Interviewer: The target is a TetR regulator C-terminal domain protein from Gemmiger sp.: MIGVIEEKAAGMNVREEDKAFIAHFYKYAFVGLMLEWIGRGMKEDPTTIIERVSIVTHGDIIKSLENFKTHNKF

The starting binder is a nanobody: QVQLQESGGGLVQPGGSLRLSCAASGSTSGILAMGWYRQVPGKERELVATILNTGRPGFADSARGRFTISRGNAKNTVYLQMNNLKPEDTAVYYCWSLDLDYFPSMTWGQGTQVTVSS

The predicted pose of the binder on its target:
Amino acid sequence: MIGVIEEKAAGMNVREEDKAFIAHFYKYAFVGLMLEWIGRGMKEDPTTIIERVSIVTHGDIIKSLENFKTHNKF
Amino acid sequence: QVQLQESGGGLVQPGGSLRLSCAASGSTSGILAMGWYRQVPGKERELVATILNTGRPGFADSARGRFTISRGNAKNTVYLQMNNLKPEDTAVYYCWSLDLDYFPSMTWGQGTQVTVSS
Repeated sequence: MIGVIEEKAAGMNVREEDKAFIAHFYKYAFVGLMLEWIGRGMKEDPTTIIERVSIVTHGDIIKSLENFKTHNKF
Repeated sequence: QVQLQESGGGLVQPGGSLRLSCAASGSTSGILAMGWYRQVPGKERELVATILNTGRPGFADSARGRFTISRGNAKNTVYLQMNNLKPEDTAVYYCWSLDLDYFPSMTWGQGTQVTVSS
């Protein structure tokens, strides 16, 4: 996730700690979903999980970066 | 970023065996899982096998019992051993990887053709 955050934050003035927090937050969610998939024996197609994560997060990473900027005043 | 290179495809008679290889290069430290899909032209791709960074394998029902998946000594290469091949196994086989630094993005190889025909 940190790689995705860095790409989307390019040209934005966002603190490194805020980018790391966003990446950490989504990492836990993804790991949880992967652990459930693993617990079911890894028989399911993981691309369906990845596509659903993409749908859920669509536009949200940019919005989260923008929200951190407004909370930092100036 | 991760790059994947497949090899080992080819023509084989029914009942034969092939071993596919997938070498990962680039920023590989965040790879959680690697595996194989296959696609027959005009059909949807299907999962064949997965291997975790821990070495734990998983298989689709069509591959169970005939195929094995393993990691090489360097752990950046994954092998699919396919035994007792059938004409139904004819497809383009794609290596894939999931990376914790780049999820929800997946990385795909170019594919290697496996043809099972007498």

Where do they meet?

Designer: On a mostly helical surface. Numbering each chain sequentially, binder CDR3 hydrogen-bonds to the backbone of target Met1 to Gly3 and covers target Phe30 and Ile50. CDR2 meets target Ile38 and Met42, and the framework meets target Asp45 to Thr47. All structures and binding outcomes here are computed, not measured.

Interviewer: Binder Pro57 grazes target Met42. Is p.Pro57Arg a gain or a loss for binding?

Designer: A predicted gain, making it the current lead. Arginine only brushes target Ile38, but binder Arg45 gains a salt bridge to target Asp45, so the benefit may be indirect.

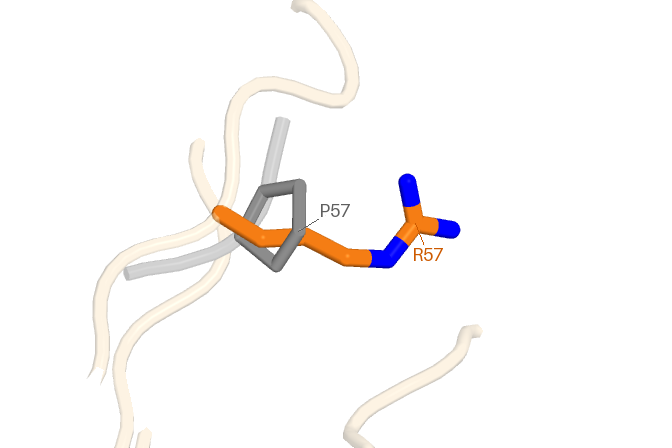
The p.Pro57Arg site, old binder overlaid on the new pose, with the old side chain gray, the new orange, and no target residue (otherwise blue) near enough to draw. Each close-up shows one of several predicted models, with close polar atoms joined by dashes; some don't hold up in repeat predictions, and the text doesn't count them.

Interviewer: Binder Ser29 has no steady contact, and Ala33 skims target Met34. How would you describe the impact of p.Ser29Asp with p.Ala33Leu?

Designer: Positive, the prediction says, and both carry forward. The pose shifts and Leu33 rests against target Trp37 and Pro46, plausibly filling hydrophobic space alanine cannot, though its contribution isn't isolated.

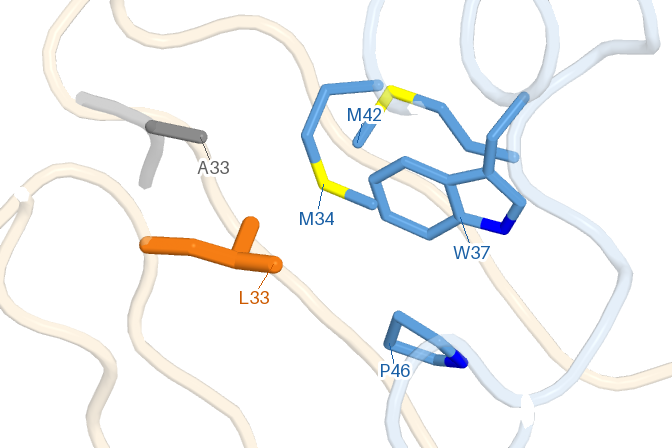
The p.Ala33Leu site with target Met34, Trp37, Met42 and Pro46.

Interviewer: Binder Leu98 touches target Phe30 and Ile50; Tyr102, target Gly3 and Val4; Phe103, target Met1, Tyr26, Lys27, Phe30 and Val53. Explain what p.Leu98Tyr, p.Tyr102Glu and p.Phe103Asn do together.

Designer: They greatly impair predicted binding. The pose shifts, and Asn103 barely reaches the target. A small polar amide probably cannot replace the ring's packing, although all three mutations may contribute.

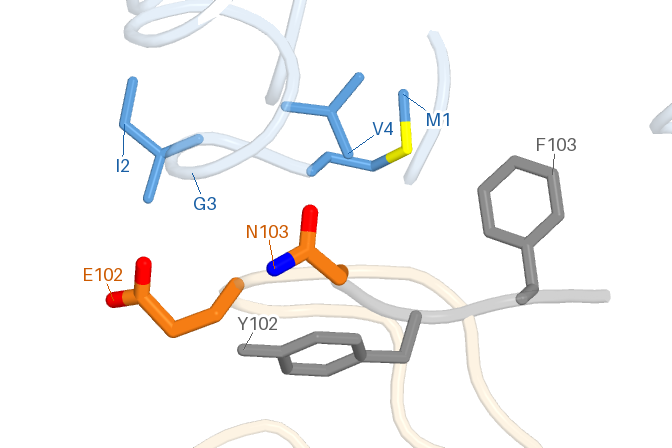
Overlay of p.Phe103Asn and p.Tyr102Glu with target Met1 to Val4.

Interviewer: Binder Leu32 grazes target Phe30 and Met34, Phe103 occupies that same patch around target Tyr26, and Pro104 meets target Val53 and Ser54. Do p.Leu32Pro, p.Phe103Val and p.Pro104Arg compromise recognition?

Designer: Yes, modelled recognition suffers. The mutant adopts a different pose, with neither Val103 nor Arg104 in steady contact, suggesting CDR3 loses an anchor.

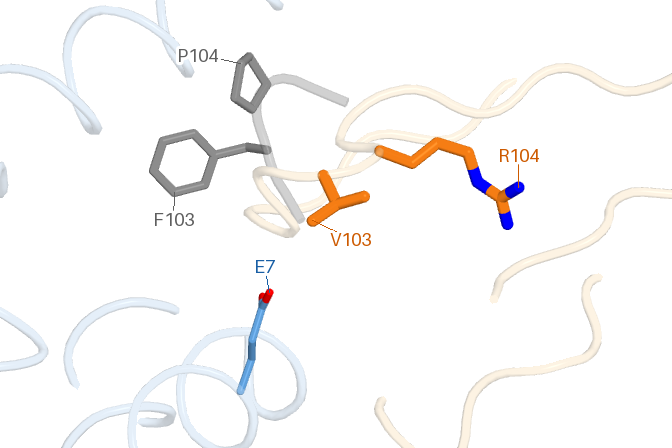
Overlay of p.Phe103Val and p.Pro104Arg with target Glu7.

Interviewer: Binder Leu98 contacts target Phe30 and Ile50, and Met106 contacts target Thr47 and Ile50. Tell me what p.Leu98Val with p.Met106Gln does to affinity.

Designer: It raises predicted affinity, and both join the current lead. Each keeps its partners, while binder Leu32 gains target Phe30. The fit may be easier, but the contacts don't establish why.

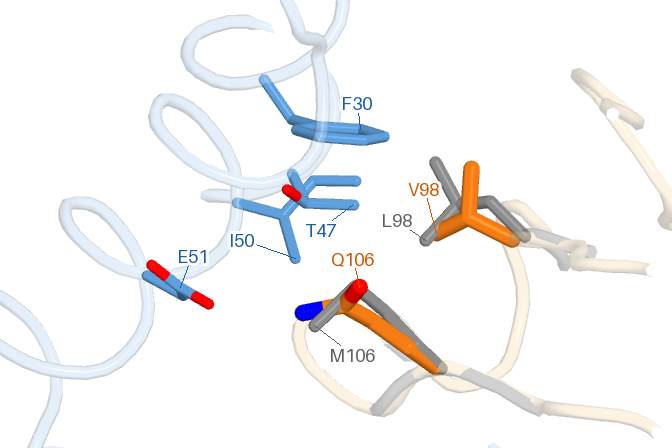
The p.Met106Gln and p.Leu98Val sites with target Phe30, Thr47, Ile50 and Glu51.

Interviewer: Binder Phe59 brushes target Met42 and Lys43, Val98 meets target Phe30 and Ile50, and Tyr102 meets target Gly3 and Val4. Are p.Phe59Leu, p.Val98Ile and p.Tyr102Asp a gain or a loss?

Designer: A computed loss. Ile98 trades target Ile50 for Met34, and binder Leu100 and Asp101 lose their backbone hydrogen bonds to target Met1. That disrupted pairing may be the cost.

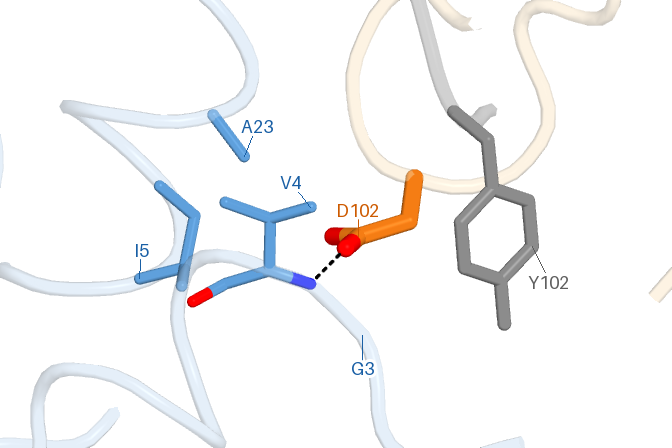
Overlay of p.Tyr102Asp with target Gly3, Val4, Ile5 and Ala23.

Interviewer: Binder Arg57 skims target Met42, while Leu100 bonds to target Met1 and touches Phe30. What is the impact of p.Arg57Phe with p.Leu100Glu?

Designer: Negative, by prediction, although Glu100 keeps the backbone bond and forms a salt bridge with target Lys27. Stripping water from the charge may cost more than it returns, or losing Arg57 may matter.

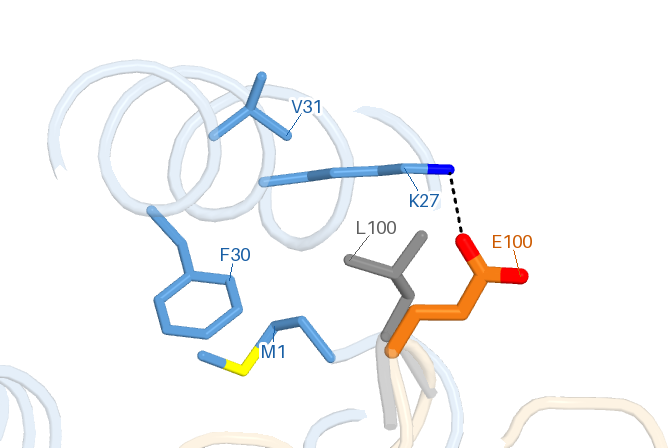
The p.Leu100Glu site with target Met1, Lys27, Phe30 and Val31.

Interviewer: Binder Val98 and Phe103 both lean on target Phe30, among other partners. Explain what p.Val98Ser with p.Phe103Leu does.

Designer: It severely impairs modelled binding. Ser98 only grazes target Phe30 and Ile50, while Leu103 keeps target Met1 and Tyr26 but loses Lys27 and Phe30. Both seem too small to cover this hydrophobic patch.

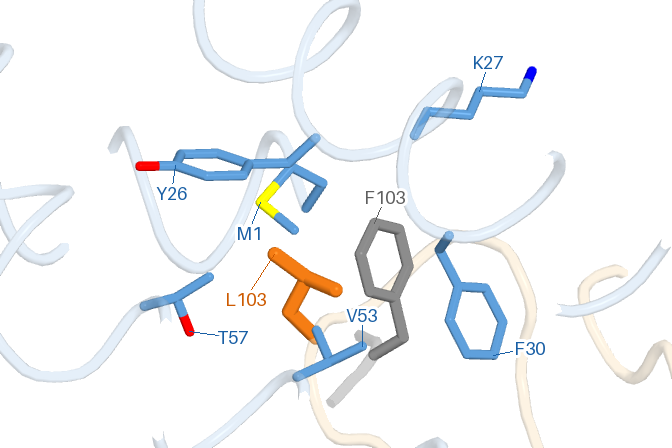
The p.Phe103Leu site with target Met1, Tyr26, Lys27 and Phe30.

Interviewer: Binder Leu33 sits against target Trp37 and Pro46, and Pro104 against target Val53 and Ser54. Do p.Leu33Val and p.Pro104Gly compromise recognition?

Designer: Yes, heavily, in the prediction. Those contacts disappear, the pose shifts, and binder Tyr37 loses its hydrogen bond to target Asp45. Valine's shorter reach and glycine's flexibility could both contribute.

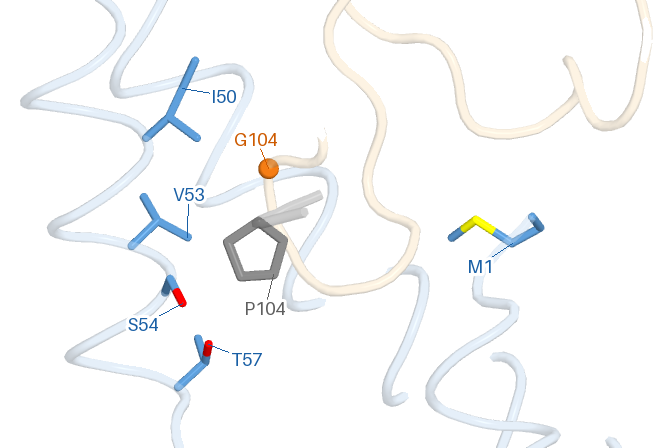
The p.Pro104Gly site with target Ile50, Val53 and Ser54.

Interviewer: Binder Gly30 and Thr54 lack steady contacts, and Leu52 touches target Ile38 and Met42. Tell me what p.Gly30Ser, p.Leu52Tyr and p.Thr54Asp do to affinity.

Designer: They raise expected affinity, and this mutant becomes the current lead. Tyr52 lies against target Leu35 and Ile38, where a broad ring may fit well. Ser30 and Asp54 make no lasting contact but could help indirectly.

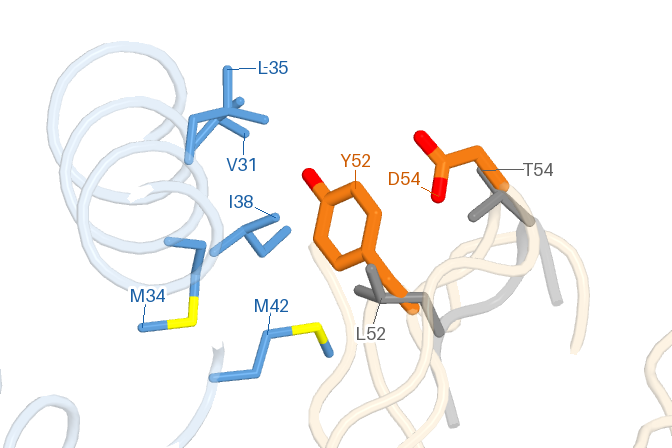
The p.Leu52Tyr and p.Thr54Asp sites with target Leu35, Ile38 and Met42.

Interviewer: Binder Gln106 meets target Thr47 and Ile50. Is p.Gln106Leu a gain or a loss?

Designer: A predicted loss. Leucine keeps both partners, but binder Trp108 loses target Thr47. An unbranched side chain with a polar tip may suit this spot better.

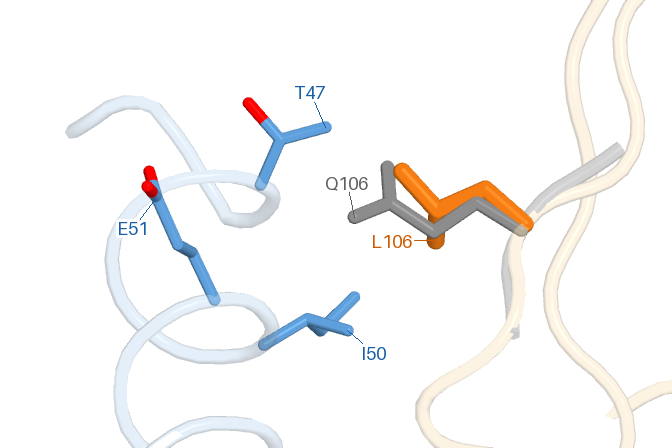
The p.Gln106Leu site with target Thr47, Ile50 and Glu51.

Interviewer: Binder Leu32 touches target Phe30 and Met34, Tyr52 touches target Leu35 and Ile38, and Gly58 grazes target Met42. How would you describe the impact of p.Leu32Tyr, p.Tyr52Phe and p.Gly58Leu?

Designer: Strongly negative, as modelled. Tyr32 and Leu58 add contacts, but Phe52 loses target Leu35, and binder Leu33 and Thr50 lose target Trp37. Leu58 now meets that tryptophan, so added bulk may displace better packing.

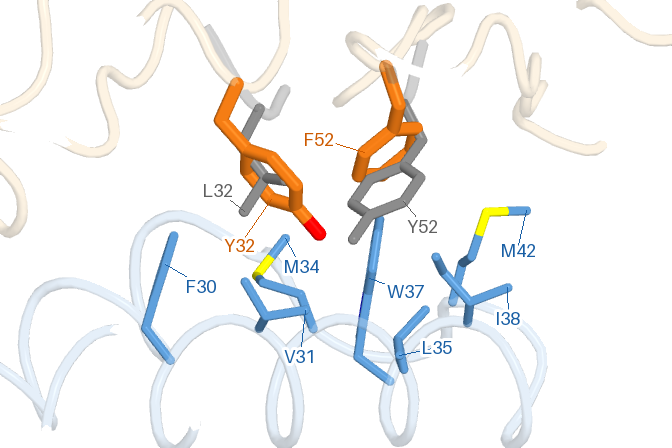
The p.Leu32Tyr and p.Tyr52Phe sites with target Phe30, Met34, Leu35 and Ile38.

Interviewer: Binder Arg57 brushes target Met42, while Leu100 bonds to target Met1 and now touches Lys27. Explain what p.Arg57Lys with p.Leu100Ile does.

Designer: It impairs predicted binding. Both keep their contacts, while binder Leu32 loses target Met34 and Phe103 gains target Val53. These changes offer no clear explanation.

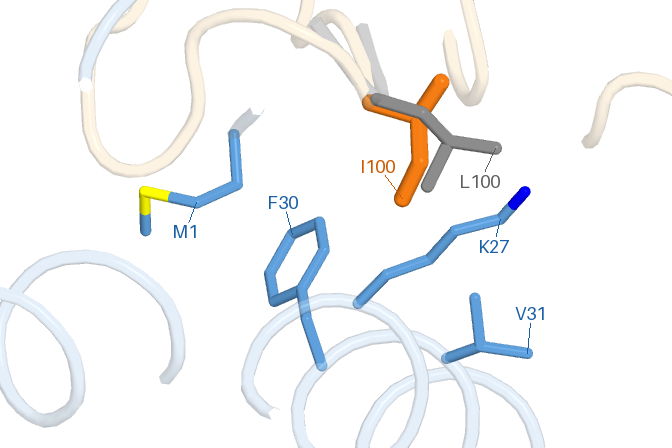
The p.Leu100Ile site with target Met1, Lys27, Phe30 and Val31.

Interviewer: Binder Asp101 pairs backbone to backbone with target Met1, Ile2 and Gly3. Does p.Asp101Ser compromise recognition?

Designer: Yes, computed recognition falls sharply. Ser101 makes none of those bonds, and binder Phe103 loses target Tyr26 and Lys27. Since the bonds use backbone atoms, aspartate's side chain probably helps position the loop.

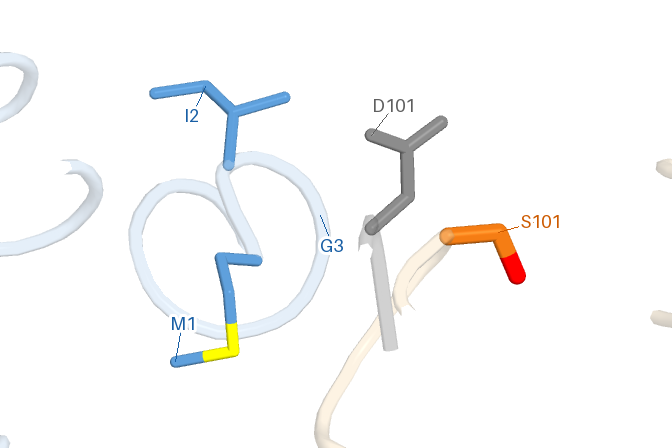
The p.Asp101Ser site with target Met1, Ile2 and Gly3.

Interviewer: Binder Leu32 meets target Phe30 and Met34; Tyr52, target Leu35 and Ile38; Gln106, target Thr47 and Ile50. Tell me what p.Leu32Phe, p.Tyr52Leu and p.Gln106Pro do to affinity.

Designer: They lower predicted affinity greatly, giving up target Phe30, Leu35 and Thr47 respectively. Proline may also distort the CDR3 backbone, but the effects can't be separated.

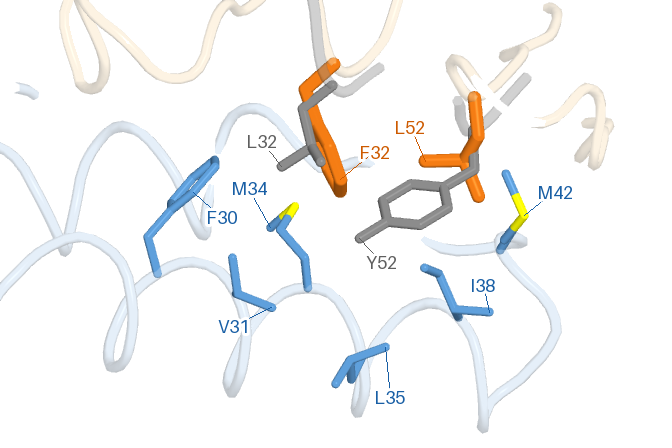
The p.Tyr52Leu and p.Leu32Phe sites with target Phe30, Met34, Leu35 and Ile38.

Interviewer: With binder Tyr52 against target Leu35 and Ile38, is p.Tyr52Trp a gain or a loss?

Designer: A modelled loss. Tryptophan trades target Leu35 for Met34, which binder Leu32 stops touching. The larger ring may crowd its neighbour.

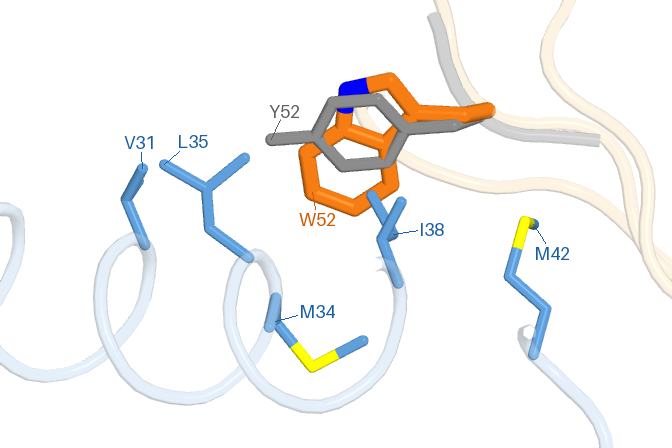
The p.Tyr52Trp site with target Met34, Leu35 and Ile38.

Interviewer: Which design comes out best overall?

Designer: The one carrying p.Ser29Asp, p.Gly30Ser, p.Ala33Leu, p.Leu52Tyr, p.Thr54Asp, p.Pro57Arg, p.Leu98Val and p.Met106Gln. It is predicted to bind far better than the start, with a confidently modelled interface: QVQLQESGGGLVQPGGSLRLSCAASGSTDSILLMGWYRQVPGKERELVATIYNDGRRGFADSARGRFTISRGNAKNTVYLQMNNLKPEDTAVYYCWSVDLDYFPSQTWGQGTQVTVSS

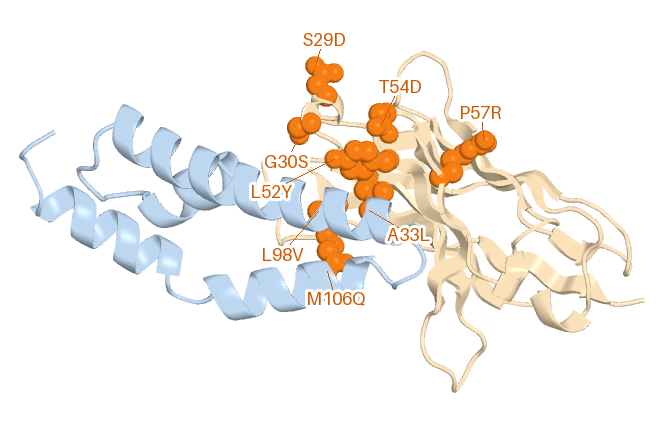
The whole final complex, target pale blue and binder pale orange, with side chains that differ from the start as orange spheres.

Interviewer: What does this target want from a binder?

Designer: The predictions favor a CDR3 whose Leu100 and Asp101 pair with the target's N-terminal backbone, supported by aromatic Phe103, rigid Pro104 and compact, hydrophobic Val98. Elsewhere on the binder, they favor leucines at 32 and 33 over the target's hydrophobic surface, Tyr37 bonding to target Asp45, tyrosine over tryptophan at 52, arginine over proline at 57, and glutamine over leucine at 106.

They argue against serine at binder position 101 and, from combined mutations only, against shrinking Phe103 or Leu33, replacing Pro104, putting a charge at 100, or adding bulk at 32 and 58.